# Antibody Fv changes against an antibiotic biosynthesis monooxygenase

This site on an antibiotic biosynthesis monooxygenase from the Terrabacteria group posed a problem of nonpolar fit. A binder had to match aromatic and aliphatic side chains from both strands and helices, cover an alanine-rich helical face, and accommodate the tyrosine hydroxyls and charges among them.

Target sequence: MFSISFIFKPGTYDDEFRRLDAATLAVAESTEGYLGSETWWSDDRTVCNAVYYWADFAHLPDFAQATTHRAAKSAYDRWYGGYQVVVAEVRGAYGDGRLPHLTSPIAKVRRPLAARDG

Starting Fv: VH: QVQLVQSGAEVKKPGSSVKVSCRASGGTFNDYTISWVRQAPGQGLEWMGGINPIFGTTHYAQKFQGRVTITADASTSTAYMELSSLRSEDTAVYYCARTDLFSLNPLFPIPLGDDYWGQGTLVTVSS VL: AIRMTQSPSSVSASVGDRVTITCRASQSIQILLAWYQQKPGKAPKLLIYSADALESGVPSRFSGSGSGTDFTLTISSLQPEDFATYYCQQLLNLRWTFGPGTKVDIK

Computed backbone of the complex, before any changes:
Amino acid sequence: MFSISFIFKPGTYDDEFRRLDAATLAVAESTEGYLGSETWWSDDRTVCNAVYYWADFAHLPDFAQATTHRAAKSAYDRWYGGYQVVVAEVRGAYGDGRLPHLTSPIAKVRRPLAARDG
Amino acid sequence: QVQLVQSGAEVKKPGSSVKVSCRASGGTFNDYTISWVRQAPGQGLEWMGGINPIFGTTHYAQKFQGRVTITADASTSTAYMELSSLRSEDTAVYYCARTDLFSLNPLFPIPLGDDYWGQGTLVTVSS
Amino acid sequence: AIRMTQSPSSVSASVGDRVTITCRASQSIQILLAWYQQKPGKAPKLLIYSADALESGVPSRFSGSGSGTDFTLTISSLQPEDFATYYCQQLLNLRWTFGPGTKVDIK
Repeated sequence: MFSISFIFKPGTYDDEFRRLDAATLAVAESTEGYLGSETWWSDDRTVCNAVYYWADFAHLPDFAQATTHRAAKSAYDRWYGGYQVVVAEVRGAYGDGRLPHLTSPIAKVRRPLAARDG
Repeated sequence: QVQLVQSGAEVKKPGSSVKVSCRASGGTFNDYTISWVRQAPGQGLEWMGGINPIFGTTHYAQKFQGRVTITADASTSTAYMELSSLRSEDTAVYYCARTDLFSLNPLFPIPLGDDYWGQGTLVTVSS
Repeated sequence: AIRMTQSPSSVSASVGDRVTITCRASQSIQILLAWYQQKPGKAPKLLIYSADALESGVPSRFSGSGSGTDFTLTISSLQPEDFATYYCQQLLNLRWTFGPGTKVDIK
């Protein structure tokens, strides 16, 4: 399983962005090996971390390292104030079973010795 | 400025294989998917498959699954399509094309279309 | 696989005519559709991407519309160089498909 973070500063969105975002969601939902995502925000809502999960290496997305989109290049700079992608292989997951999560199918229940309850 | 140059025409016997090359120049090879599309005489366009050159990930049309192999060599900016167990119905012009991608979210690039095409390679399958 | 259909299969038209070609997908493809022009003996040329976006260098008489399952290519005033075959292509998943093509002939 892979955990991939798209960390970004939202800029100014327009109708073209919203249209492309809907198409991007359709591609994501049709992608083999994609398990789902979760979104987290900074307290001031200026930074978003969208975390995406994949089943295995063979299903990792084809990352665009440089985008040569002829019509949307300048609009892209209006849509984002910056971004970072972090790709991580999940070596393990664990929890106390009280928070449903996308990693729950592979997670182990871990109970601290002093905190064991029923 | 971007050019896709394909290998020359081939005449093949039924049951053999053909391997067509597609060399990209004038652009960044790794930023695009390379697709293979064929067209039989008097017929429409038929997508065969594609490859991402960075990861080597391949996708094939179900019709060609098991007969087609698409590969890429990033060091030479060249993609290859090999079609095995040739039949007379495989007589066609074979095109490579560069599929432009856009990444609103870099994890889910959306394909925009095949903006540059090779000149085509005629493969004739006859006894 | 997502099936693509086109209508009409051919059309005879005169210079100056408005020509409309439709493309239908067997399931929603959102806006992930491209249109191509192909002249005899030539490789296809991209006209429209993302259903309605005009490729650079394509004359403004070409326009695309639609989303979901139903898409249209329109040539507002047909020119002599527009006699060709036109194809749509769905690009939603990594097993893309072309429509069967629409031939535009001089009347």

Binder residues carry H: or L: for the heavy or light chain, and target residues have no prefix. Numbering is sequential along each chain. All structures and binding effects here were predicted by computation, not measured. Each mutant was made from the best design so far, called the parent, and compared with it.

Mutant 1. L:Q30F and L:L92F put aromatic rings beside the alanine-rich helix, where L:Gln30 had touched Ala22, Ala23 and Ala26, and L:Leu92 had touched Ala26 and Val27. The calculation disfavored the pair. L:Phe92 kept the leucine's partners, but L:Phe30 reached only Ala26, and L:Ile31 lost Ala23. Rigid rings may have fitted this surface poorly, though neither was tested alone.

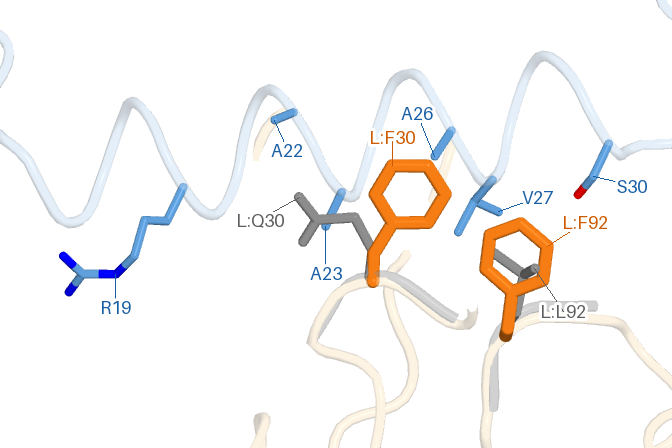
L:Q30F and L:L92F near Ala22, Ala23, Ala26 and Val27, with old side chains gray, new ones orange and target residues blue. Here and below, any dashes link polar atoms that lie close in one sampled model; a bond that most other predictions lack is treated as absent in the text.

Mutant 2. H:N52R placed a positive charge in CDR-H2, where the asparagine had grazed Asp62. The calculation was indifferent, and the parent stayed. The arginine lay against Asp62 and hydrogen-bonded to its backbone without forming a salt bridge. Lost CDR-H3 contacts with Ala72 and His69 may have offset that gain.

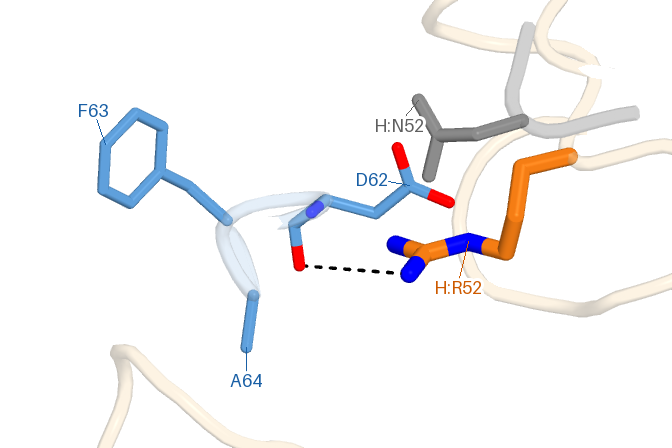
H:N52R beside Asp62, Phe63 and Ala64.

Mutant 3. H:D100E, L:Y49N and L:L92Q altered, respectively, a salt bridge to Arg70, a framework contact with His69, and packing against Ala26 and Val27. This set was disfavored. Neither H:Glu100 nor L:Asn49 held a lasting target contact, and L:Gln92 only brushed the helix. Any of these losses could have contributed.

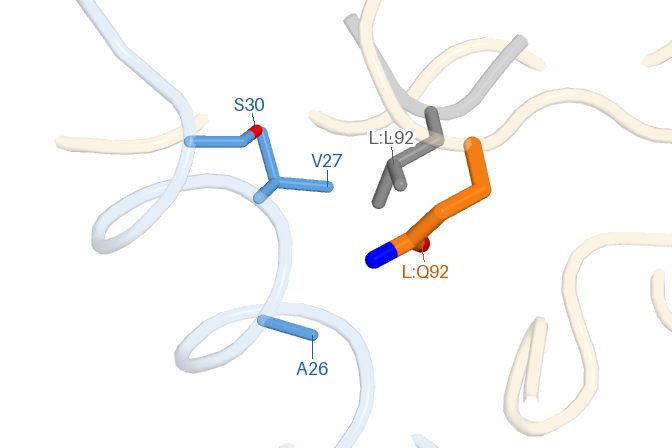
L:L92Q beside Ala26, Val27 and Ser30.

Mutant 4. H:L107I moved the branch point of a CDR-H3 side chain that rested against Ile4, Tyr52 and Phe63. It was neither favored nor disfavored, so leucine remained. Isoleucine kept those partners and added Phe6 and Trp54, but the wider contact brought no clear predicted benefit.

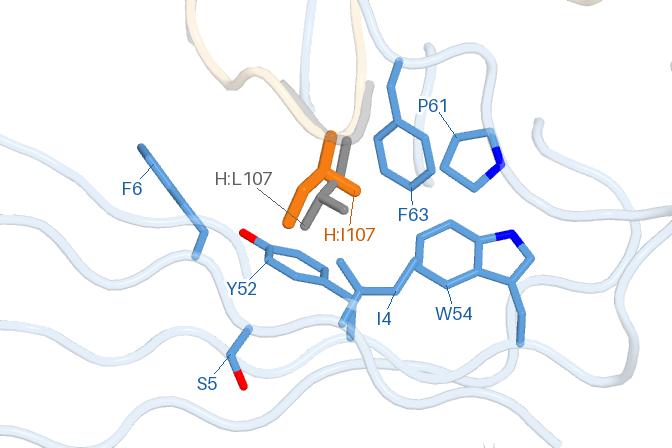
H:L107I among Ile4, Phe6, Tyr52, Trp54 and Phe63.

Mutant 5. H:F102G removed a CDR-H3 ring lodged among Leu20, His69, Ala72, Tyr76 and Trp79. Alongside it, L:L32V shortened a side chain on Ala23 and Val27, and L:D52E lengthened the salt-bridge partner of Arg19. The calculation strongly disfavored the mutant and could not place it reliably on the target. Losing the ring while loosening the loop was a plausible cause, but the light-chain changes could not be excluded.

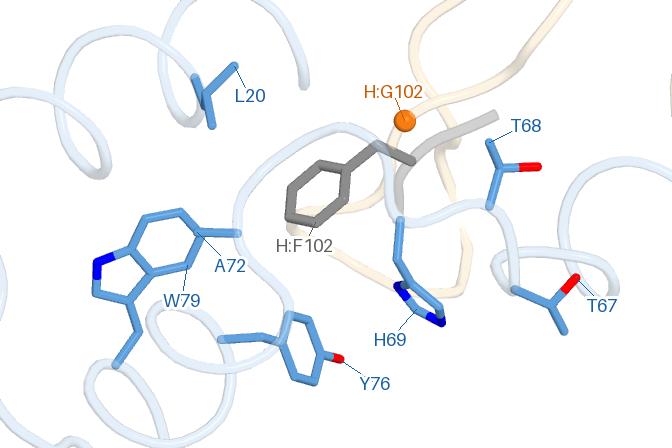
H:F102G with Leu20, His69, Ala72, Tyr76 and Trp79.

Mutant 6. H:L101Y replaced a CDR-H3 leucine that had made only glancing contact with Thr67. The change was favored by the calculation and entered the parent. Tyrosine settled against Gln65, while H:Phe102 traded His69 for Ala75 and H:Pro106 gained Tyr76. The ring probably offered a broad face to a surface that leucine had not reached.

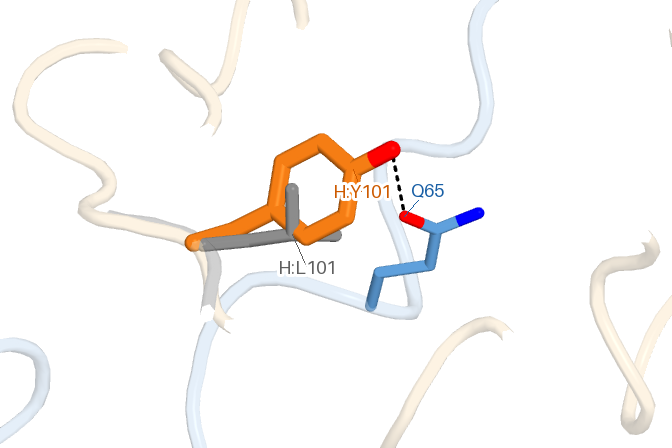
H:L101Y beside Gln65.

Mutant 7. H:N105F replaced a CDR-H3 asparagine that touched Phe6 and hydrogen-bonded to Tyr52, and L:Q30M replaced the glutamine on Ala22, Ala23 and Ala26. Together they were strongly disfavored. H:Phe105 met Tyr80 instead of the former partners, and L:Met30 retained only Ala22. A phenyl ring cannot supply the amide's hydrogen bond and may have displaced the loop, although its effect was not isolated.

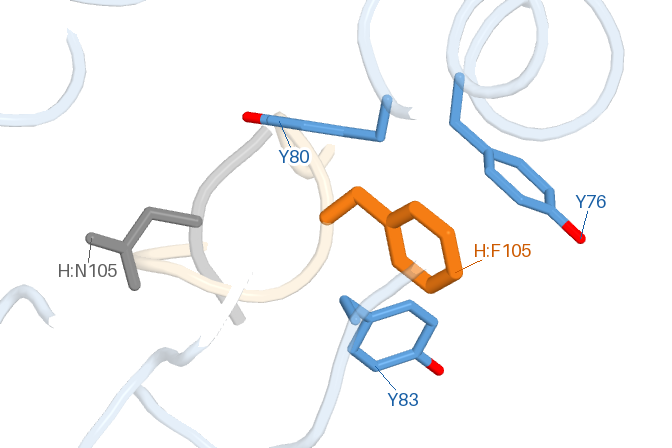
H:N105F near Tyr76, Tyr80 and Tyr83, with the old binder overlaid on the new pose.

Mutant 8. H:L104P was combined with H:L107I. H:Leu104 had contacted Phe17, Leu20, Asp21 and Trp79, with a backbone hydrogen bond to Tyr80, while H:Leu107 lay against Ile4, Tyr52 and Trp54. The calculation favored the pair, and both were carried forward. Proline preserved the old contacts and added Thr24 and a backbone hydrogen bond to Tyr76. Isoleucine added Phe6, Phe63 and Val85. Since H:L107I had been neutral in the earlier parent, a loop stiffened by proline was a reasonable explanation, possibly with help from the isoleucine.

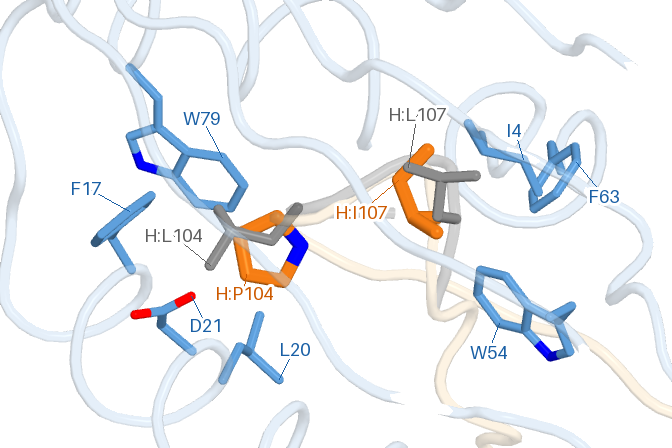
H:L104P and H:L107I among Ile4, Phe17, Leu20, Trp54, Phe63 and Trp79.

Mutant 9. H:F102W enlarged the ring among Leu20, His69, Ala71, Ala72, Ala75 and Trp79. H:N105D put a charge on the residue touching Thr24 and bonded to Tyr52, and L:Q30L changed the contact with Ala23 and Ala26. The combination was heavily disfavored, and no trustworthy bound arrangement emerged. Crowding by the indole or burial of the carboxylate might have been responsible.

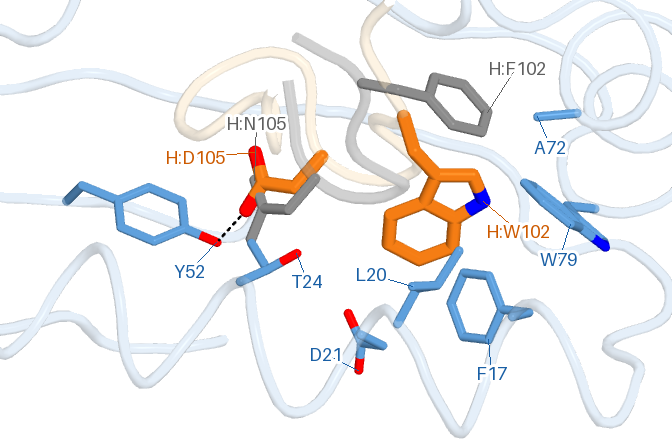
H:F102W and H:N105D with Leu20, Thr24, Tyr52, Ala72 and Trp79.

Mutant 10. H:T57S trimmed a residue touching Ala58, H:Y101F removed the hydroxyl from the ring on Gln65, and L:L92F enlarged a residue on Ala26 and Ser30. The result was about level with the parent, which was retained. H:Ser57 only skimmed Asp62. H:Phe101 kept Gln65 and gained a backbone hydrogen bond to Thr68, whereas L:Phe92 added Val27 but lost a backbone bond to Ser30. The ring at H:101 seemed to matter more than its hydroxyl, although opposing effects could have cancelled.

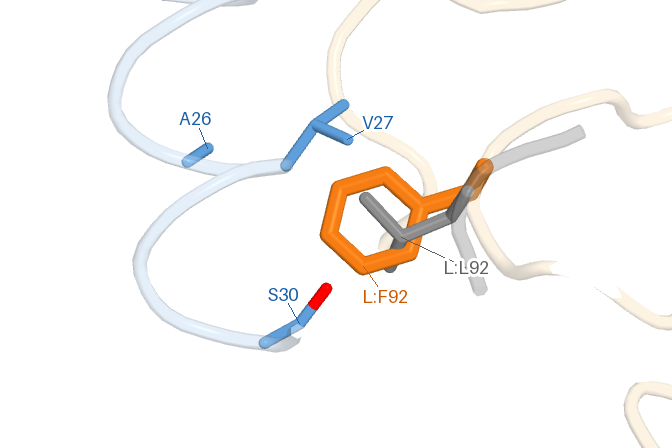
L:L92F beside Ala26, Val27 and Ser30.

Mutant 11. H:P106V replaced the CDR-H3 proline lying on strand residues Phe6 and Val85. This single change was strongly disfavored. Valine kept Phe6 and exchanged Val85 for Tyr83. Elsewhere, H:Pro104 lost Asp21 and its bond to Tyr76, and H:Phe108 lost Tyr34. These scattered losses suggested that proline's constrained backbone had positioned its neighbors.

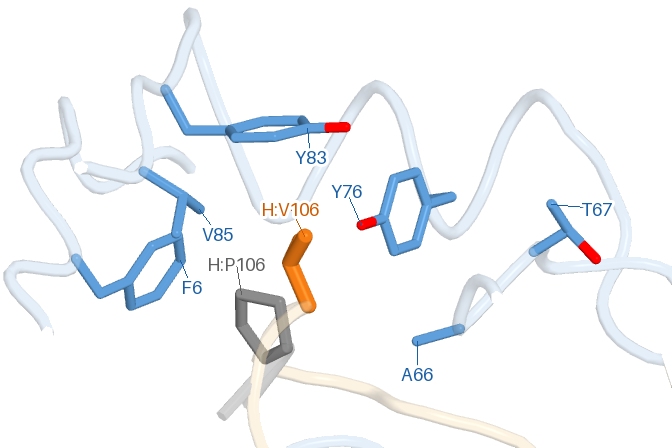
H:P106V near Phe6, Tyr76, Tyr83 and Val85.

Mutant 12. H:D100P removed an aspartate that, in this parent, hydrogen-bonded to His69. The calculation showed no clear preference, and the change was not kept. Proline made only faint contact with His69, implying that the carboxylate was dispensable or that backbone restraint compensated for its loss.

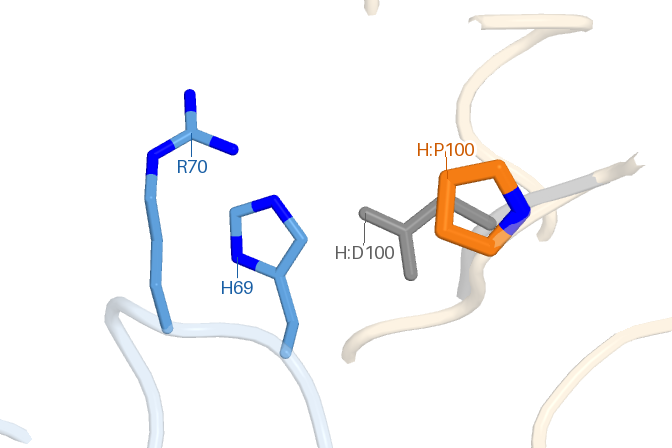
H:D100P beside His69 and Arg70.

Mutant 13. L:N93S shortened a CDR-L3 residue that had scarcely reached Ser30. The prediction was essentially unchanged, and the parent stood. Serine found no stable partner, consistent with a peripheral position that contributed little.

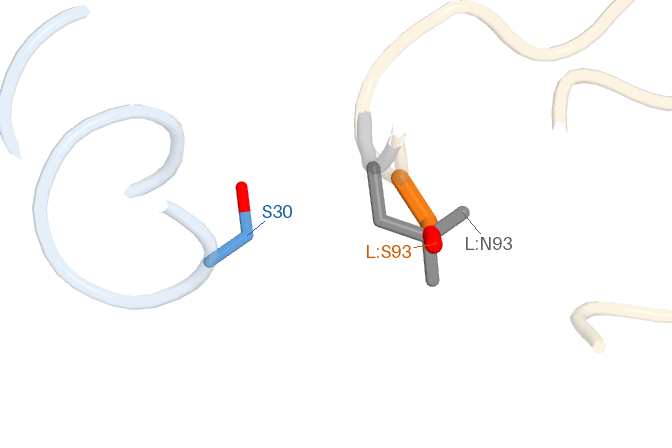
L:N93S near Ser30.

Mutant 14. H:D100P returned with L:Q30S and L:A53T. The aspartate had bonded to His69, the glutamine had touched Ala23 and Ala26, and the CDR-L2 alanine had lacked a consistent partner. The calculation favored this mutant, which became the parent. H:Pro100 rested against His69, L:Ser30 only brushed the alanines, and L:Thr53 grazed Arg19. Because H:D100P alone had been neutral, at least one light-chain change appeared necessary, but these modest contacts did not explain the gain.

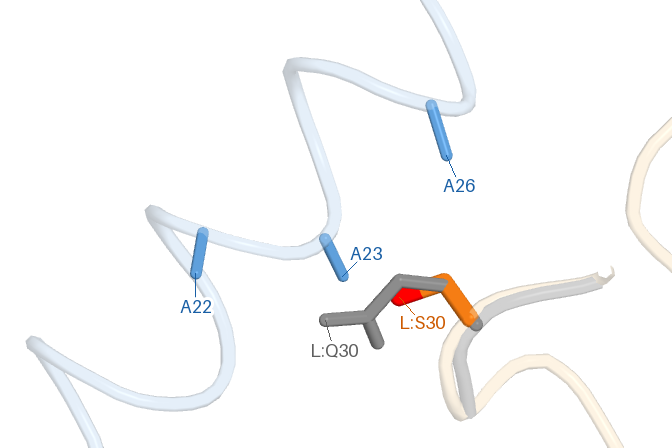
L:Q30S beside Ala22, Ala23 and Ala26.

Mutant 15. H:S103W introduced an indole at a CDR-H3 serine whose backbone hydrogen-bonded to Tyr76. It was strongly disfavored by the calculation. Tryptophan bonded to the Gln65 backbone and contacted Ala66, Thr67, Tyr76 and Tyr83, but the original hydrogen bond disappeared. H:Phe102 also lost Ala75, H:Pro104 lost Asp21, and H:Ile107 lost Trp54. The added bulk probably pushed the surrounding loop out of its fit.

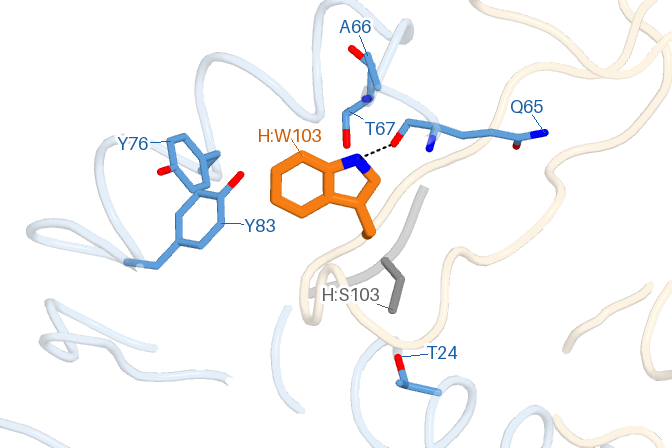
H:S103W among Gln65, Ala66, Thr67, Tyr76 and Tyr83.

The best design overall was mutant 14, which the calculation strongly favored over the start. It carried H:D100P, H:L101Y, H:L104P, H:L107I, L:Q30S and L:A53T.

Final Fv: VH: QVQLVQSGAEVKKPGSSVKVSCRASGGTFNDYTISWVRQAPGQGLEWMGGINPIFGTTHYAQKFQGRVTITADASTSTAYMELSSLRSEDTAVYYCARTPYFSPNPIFPIPLGDDYWGQGTLVTVSS VL: AIRMTQSPSSVSASVGDRVTITCRASQSISILLAWYQQKPGKAPKLLIYSADTLESGVPSRFSGSGSGTDFTLTISSLQPEDFATYYCQQLLNLRWTFGPGTKVDIK

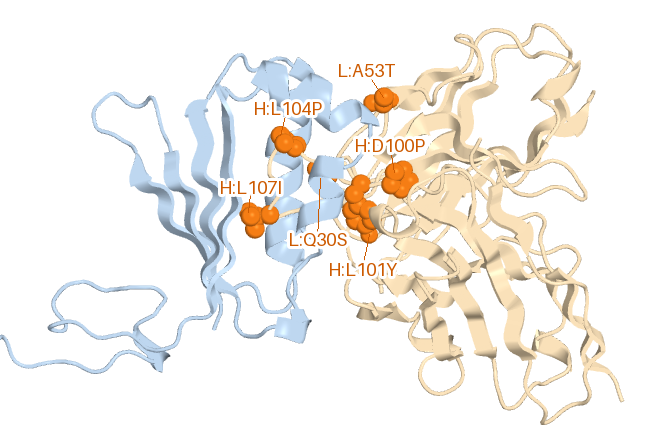
The final complex, with the target pale blue, the binder pale orange and side chains that differ from the start as orange spheres.

For this target, the predictions favored a largely hydrophobic, proline-rich CDR-H3. Its preferred form had an aromatic ring at H:101 against Gln65, with H:Phe102 and H:Pro104 against Leu20 and Trp79. H:Pro106, a branched aliphatic residue at H:107, and H:Phe108 covered the patch formed by Phe6, Tyr52, Trp54 and Val85. Compact, neutral H:Ser103 and H:Asn105 supplied hydrogen bonds to tyrosines, the former through its backbone. The light chain added aliphatic contacts along the helix through L:Ile31, L:Leu32 and L:Leu92, and paired L:Asp52 with Arg19.

The clearest changes to avoid were tryptophan at H:103 and valine in place of H:Pro106. Glycine or tryptophan at H:102, phenylalanine or aspartate at H:105, and large hydrophobic residues at L:30 were also suspect, although each was tested only alongside other changes. Overall, the predictions favored preserving the loop's shape and close fit over adding contacts through sheer bulk.